A glutamate sits among the alanines, isoleucine and leucine of a helix on the target, the ribonuclease E inhibitor RraB from the PVC group. Nearby lie a threonine-rich stretch and the end of a second helix. The binder is a 117-residue nanobody.

Target sequence: MAGNADRYTRRVNNDLPNDADGDAIRRLINDGADLARPMRIDFHIAAPNERSAETIAQAATHLGYHARTYKDSDDAWTTQCSTRTLLTYQTVIAIQAELHALAEPHDGYIDGWGSFGNHQAD

Starting binder: EVQLVESGGGLVQPGGSLRLSCVGSGRTYSIAIMGWYRQAPGQEPEFLARILADGDTNYADSVKGRFTISRDLAKSTVYLQMDYLKPEDTAVYYCNALDLSSLKLAWGQGTQVTVSS

Structure prediction before any mutation:
Amino acid sequence: MAGNADRYTRRVNNDLPNDADGDAIRRLINDGADLARPMRIDFHIAAPNERSAETIAQAATHLGYHARTYKDSDDAWTTQCSTRTLLTYQTVIAIQAELHALAEPHDGYIDGWGSFGNHQAD
Amino acid sequence: EVQLVESGGGLVQPGGSLRLSCVGSGRTYSIAIMGWYRQAPGQEPEFLARILADGDTNYADSVKGRFTISRDLAKSTVYLQMDYLKPEDTAVYYCNALDLSSLKLAWGQGTQVTVSS
Repeated sequence: MAGNADRYTRRVNNDLPNDADGDAIRRLINDGADLARPMRIDFHIAAPNERSAETIAQAATHLGYHARTYKDSDDAWTTQCSTRTLLTYQTVIAIQAELHALAEPHDGYIDGWGSFGNHQAD
Repeated sequence: EVQLVESGGGLVQPGGSLRLSCVGSGRTYSIAIMGWYRQAPGQEPEFLARILADGDTNYADSVKGRFTISRDLAKSTVYLQMDYLKPEDTAVYYCNALDLSSLKLAWGQGTQVTVSS
């Protein structure tokens, strides 16, 4: 697990853009993530109501994401879309754009992403 | 905007193989995700495989080990190699692409695959 994977992760860290997505990846690296191995990545879509959240979830499931809906702590609805893949800046940008395209017709929008990382079996 | 055209479908016996192609044209330099999907009559669409800009691939469990996605970036083409075909694989197969410059999903017209003895 050490050695080449650590050098790869450090090089990625040095090359990340200074924006919200780059910062999120940096935080995962600081928490021990190994970017040379896949991890579950969770994308959050804000939706105006339960019906919209469920419709977006169905569309995301058809595109191969694991999707579920919930009412968050602010009584707003969220569709959470998950996939296991290598974490790269390009990947999170691309998936956010795809999920935004699914959400927009239903008054939803992409509202960030996160991961628990992969420093152990999860 | 990107236009996609699938080809390679047809009639094949169970246990056979087919290779589908999806050729992109237009403004293809910003394609970030390409994927394969299928839909049989009366069924929901089903994700099969996708390939990301960095080359990483994801597969549905139903086709893992039998289907392989690949691409030729120079030709703006994505392929789906389908082996060990079963009657349950009978469907219209679609490719799609996410273009980051337009932030839109483009879909092909579909190609029919029929697995029957």

All structures and outcomes here are computed, not measured. Numbering runs sequentially along each chain, without an antibody scheme. Edits are always in the binder, and each variant is built on and compared with the reference, the best design so far.

## Variant 1

Q: What do A32M, I33K, D56Y and L98S do to the strength of the complex?

A: They are predicted to weaken it greatly. In the starting binder, A32, I33 and L98 cover the target helix between A94 and E98, while D56 hydrogen-bonds to target T85 and the L86 backbone. The variant has no reliable pose. Replacing hydrophobic side chains with lysine and serine may spoil the helix packing, but no edit is isolated.

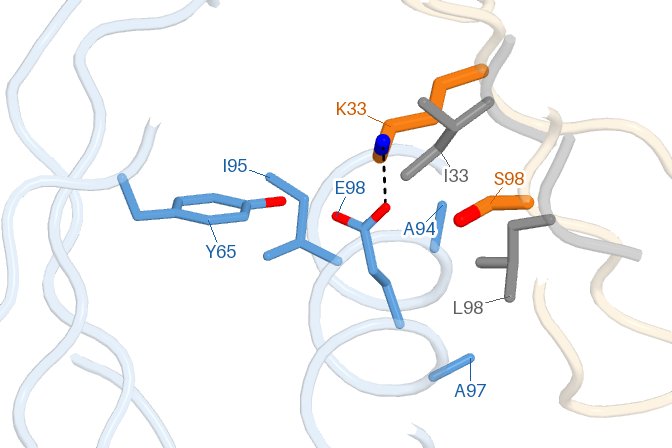
I33K and L98S near target A94, I95 and E98, with old side chains gray, new ones orange and target residues blue. Dashes in these pictures mark polar contacts in a single prediction; the text goes by what most predictions agree on, which may be fewer bonds.

## Variant 2

Q: Would you keep or drop the variant with D54S, L100A and S102T?

A: Drop it; predicted binding suffers badly. Binder D54 hydrogen-bonds to target T88 and T91, whereas the other two positions make little or no contact. The variant cannot be placed confidently, perhaps because serine is too short to bridge the threonines.

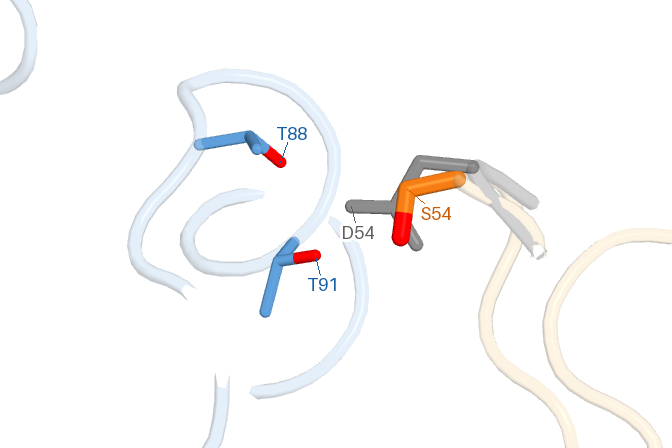
D54S, overlaid on the reference pose, near target T88 and T91.

## Variant 3

Q: How does predicted affinity change with D54E and L105I?

A: Predicted affinity rises, and this becomes the reference. Binder E54 gives up the threonine hydrogen bonds and rests against target T88 and Q90. Where binder L105 meets only target E98, isoleucine also reaches target A101 and L102. The wider hydrophobic contact may outweigh the lost bonds.

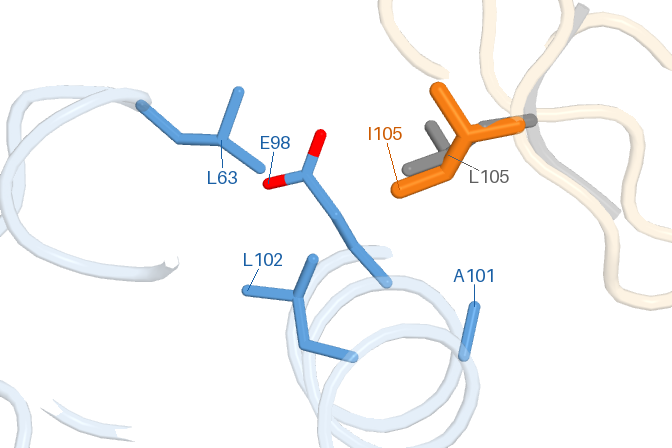
L105I beside target E98, A101 and L102.

## Variant 4

Q: Is my colleague right that I33L, R50G, L98M and I105A give poorer binding than the reference?

A: Yes, predicted binding is far poorer. Binder I33, L98 and I105 all lie against target E98 and its neighbours, and R50 hydrogen-bonds to the backbone of target L63. No dependable pose emerges. Glycine and alanine probably remove too much side chain, though the blame cannot be divided.

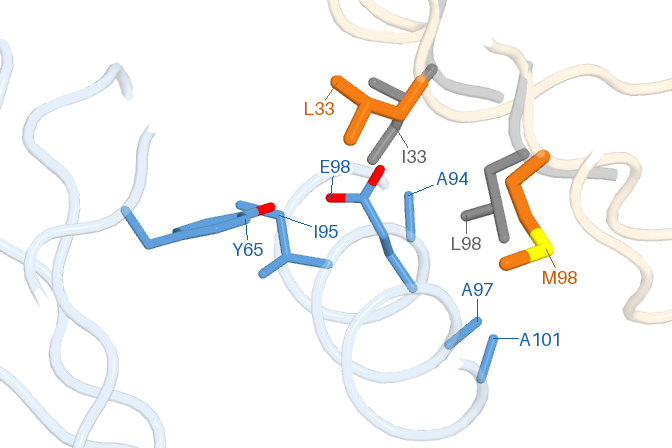
L98M and I33L, overlaid on the reference pose, near target A94, A97 and E98.

## Variant 5

Q: Can you tell me if M34N, L98F and L103R compromise binding?

A: They don't; predicted binding strengthens, and all three carry forward. Binder F98 keeps leucine's contacts with target A97 and E98 but leaves A94. Binder R103 settles against target A97, which leucine only grazes, while binder N34 makes no lasting contact. Elsewhere, binder Y37 gains a hydrogen bond to the target L63 backbone, and I105 loses target A101. The larger side chains may seat the binder better.

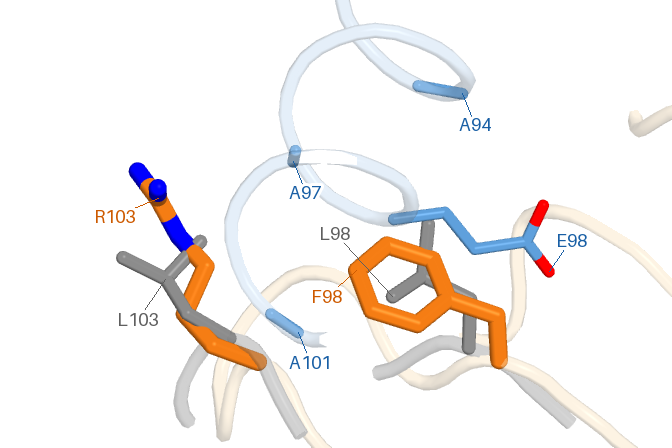
L98F and L103R beside target A97 and E98.

## Variant 6

Q: Would Y29D, A32V, E54N and T57P be considered affinity-maturing?

A: Yes, they mature predicted affinity and give the new reference. Binder E54 contacts target Q90 and, by this stage, hydrogen-bonds to target T88. Asparagine instead bonds to target T85, T91 and the L86 backbone. Its amide both donates and accepts hydrogen bonds, which plausibly suits this mix of hydroxyls and backbone groups.

Binder V32 also sits more firmly on target A94, and L52 gains target T85, although D56 loses target L86. Binder positions 29 and 57 have no stable contact before or after.

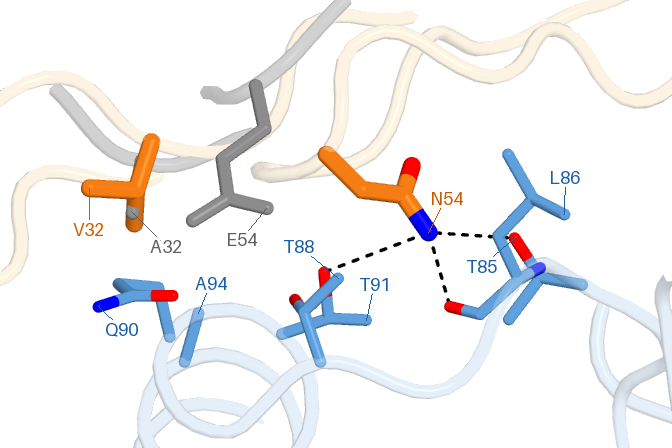
E54N and A32V near target T85, L86, T91 and A94.

## Variant 7

Q: What do R50F and F98L do to the strength of the complex?

A: They weaken the modelled complex severely, leaving its pose uncertain. In the reference, binder R50 hydrogen-bonds to target Y65 and forms a salt bridge with target E98. Phenylalanine can do neither. Since earlier references tolerate leucine at binder position 98, losing the arginine is the likelier cause.

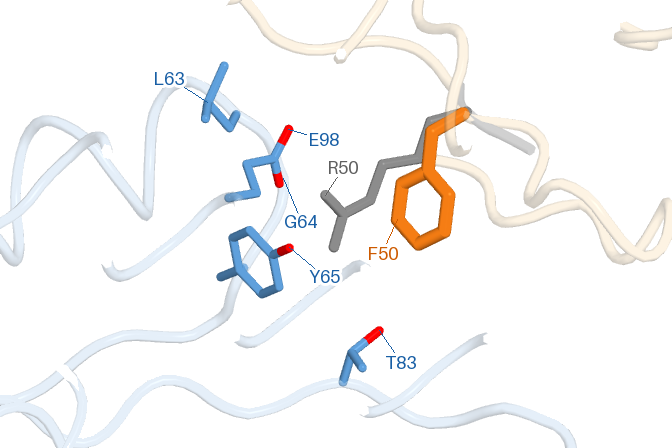
R50F, overlaid on the reference pose, near target Y65 and E98.

## Variant 8

Q: Would you keep or drop the variant with I33S, R50E, N54P and L100Y?

A: Drop it; predicted binding suffers heavily, with no trustworthy pose. Binder R50E would set a negative charge near target E98, N54P removes the amide that bonds to the target threonines, and I33S shrinks a helix contact. Any of these could matter. Binder L100 only brushes target A97.

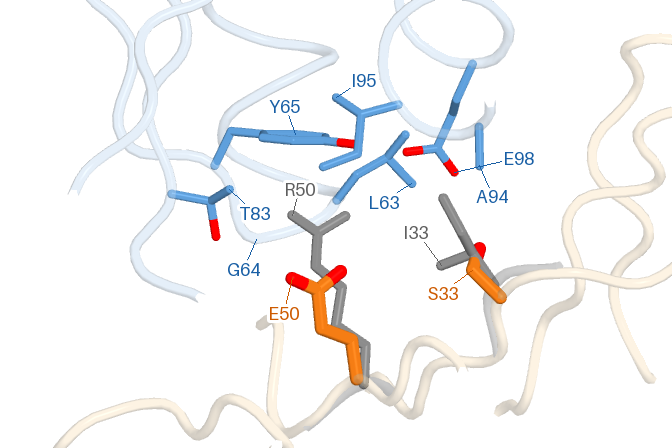
R50E and I33S, overlaid on the reference pose, near target Y65, A94 and E98.

## Variant 9

Q: How does predicted affinity change with I33V, A53T and N54Y?

A: Predicted affinity falls sharply. Binder Y54 loses all of asparagine's hydrogen bonds and merely grazes target T88, suggesting that the ring does not fit. Binder T53 loses alanine's contact with target T91, and the shorter V33 scarcely reaches target A94 and E98.

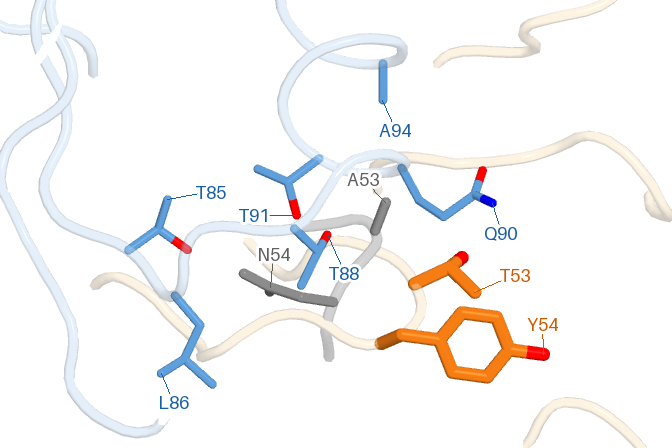
N54Y and A53T near target T85, T88 and T91.

## Variant 10

Q: My colleague thinks I33V, L52W and L100I give poorer binding than the reference. Do you agree?

A: Yes, predicted binding is poorer, and the pose shifts. Binder L52 touches target T85 and T91, whereas tryptophan meets target T91 and A94. Binder I100 gains target Y89, Q90 and I93, but V33 hardly touches the helix and Y37 loses its bond to target L63. The bulky tryptophan may push the binder out of position.

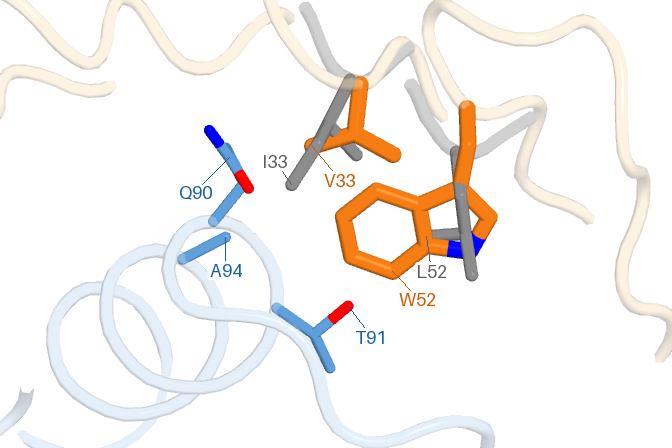
L52W and I33V near target Q90, T91 and A94, with the old binder overlaid on the new pose.

## Variant 11

Q: Do N54E and F98S compromise binding?

A: Yes, predicted binding is compromised. Binder E54 loses the asparagine network and only skims target T88 and Q90. Binder S98 hydrogen-bonds to target E98 but leaves target A97, while R50 loses its salt bridge and its bond to target Y65. The new contacts apparently do not repay these losses.

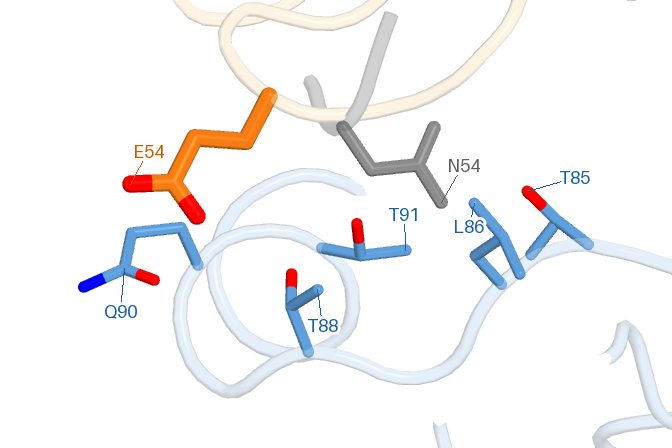
N54E near target T85, T88, Q90 and T91.

## Variant 12

Q: Would N54A, D56W, F98G and I105H be considered affinity-maturing?

A: No, they erode predicted affinity drastically. In the reference, binder N54 and D56 both hydrogen-bond to target T85, F98 covers target A97 and E98, and I105 now rests on target L63. The variant has no convincing pose, probably because so much of the interface is disturbed at once.

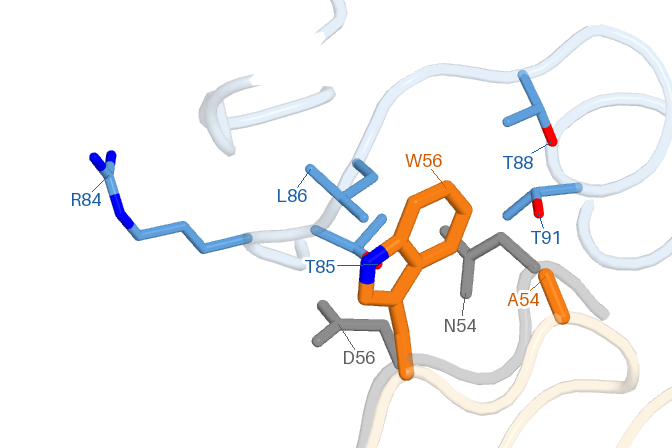
N54A and D56W, overlaid on the reference pose, near target T85, L86 and T91.

## Variant 13

Q: What do I33V and I105M do to the strength of the complex?

A: They are predicted to weaken it. Binder V33, one carbon smaller than isoleucine, loses target A94 and hardly reaches target E98. Binder M105 keeps target L63 and adds target E98, but neighbouring binder W107 loses its own contact with that leucine. Looser packing at position 33 is a plausible cause, though methionine may contribute.

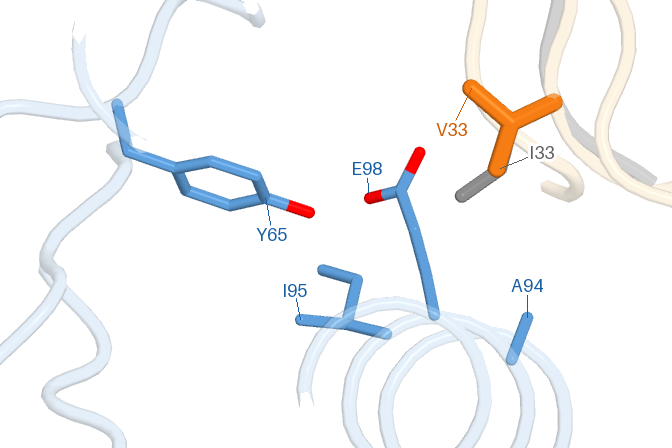
I33V beside target A94, I95 and E98.

## Variant 14

Q: Would you keep or drop the variant with V32Y, N58T and F98I?

A: Drop it; predicted binding suffers greatly. Binder N58T trades a hydrogen bond to target T83 for contact with target L63. Binder Y32 stays on target A94, and I98 moves from target A97 to A94 while keeping target E98. Binder Y37 and R50 lose their hydrogen bonds to target L63 and Y65, so crowding at the helix may unsettle the wider interface.

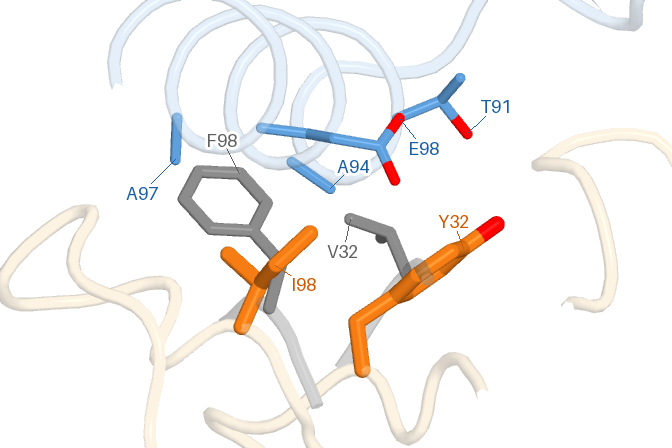
F98I and V32Y near target A94, A97 and E98, with the old binder overlaid on the new pose.

## Variant 15

Q: How does predicted affinity change with N54E, N58D and N96Q?

A: Predicted affinity falls. Binder E54 again forfeits the asparagine network, resting on target Q90, and D58 loses the bond to target T83. Binder Q96 gains a hydrogen bond to target E98, but R50 loses its salt bridge there. As in variant 11, a new partner for this glutamate may compete with the arginine, or the shared N54E edit may be responsible.

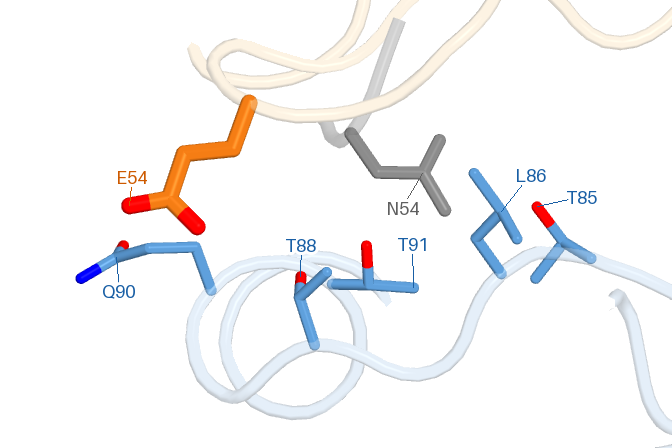
N54E near target T85, Q90 and T91.

## Variant 16

Q: Is it true, as my colleague thinks, that V32M, D56I, N96Y and F98Y give poorer binding than the reference?

A: Yes, the prediction sides with your colleague. Binder M32 and Y98 preserve the helix contacts, but D56I exchanges a bond to target T85 for packing against target L86. Binder Y96 takes over the target L63 backbone bond from binder Y37, and R50 loses its salt bridge. The new tyrosine seems to displace an existing contact.

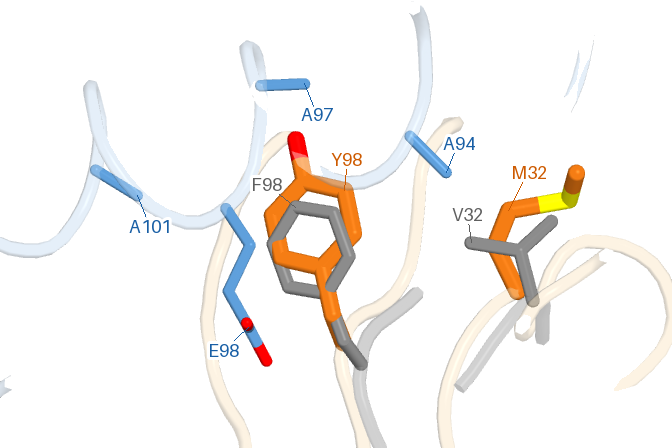
F98Y and V32M beside target A94, A97 and E98.

## The resulting design

Variant 6 is the best overall, with a confidently modelled interface and far better predicted binding than the start. It carries Y29D, A32V, M34N, D54N, T57P, L98F, L103R and L105I.

Final binder: EVQLVESGGGLVQPGGSLRLSCVGSGRTDSIVINGWYRQAPGQEPEFLARILANGDPNYADSVKGRFTISRDLAKSTVYLQMDYLKPEDTAVYYCNAFDLSSRKIAWGQGTQVTVSS

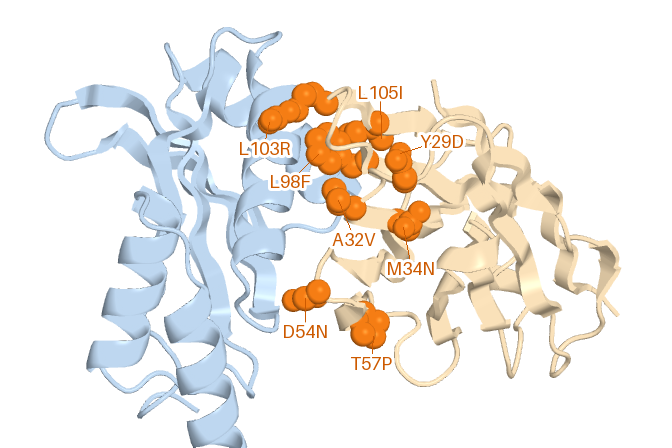
The whole final complex, with the target pale blue, the binder pale orange and side chains that differ from the start as orange spheres.

## What this target wants

Because edits always come in groups, these preferences are inferences. Against the target helix from A94 to E98, the predictions favor hydrophobic cover from binder V32, I33 and F98, with R103 alongside. They also favor a positive charge at binder position 50, where arginine pairs with target E98 and hydrogen-bonds to target Y65.

At target T83, T85 and T91, they favor compact hydrogen-bonding side chains, namely binder N54, D56 and N58, with L52 and A53 packing nearby. Around target L63, the favored design keeps the aromatic binder residues Y37, F47 and W107, joined by I105.

The predictions argue against replacing binder R50, shortening I33 or F98, lengthening N54, or putting large rings at binder positions 52, 54 and 56. They also disfavor variants that gain a new contact at the expense of established hydrogen bonds.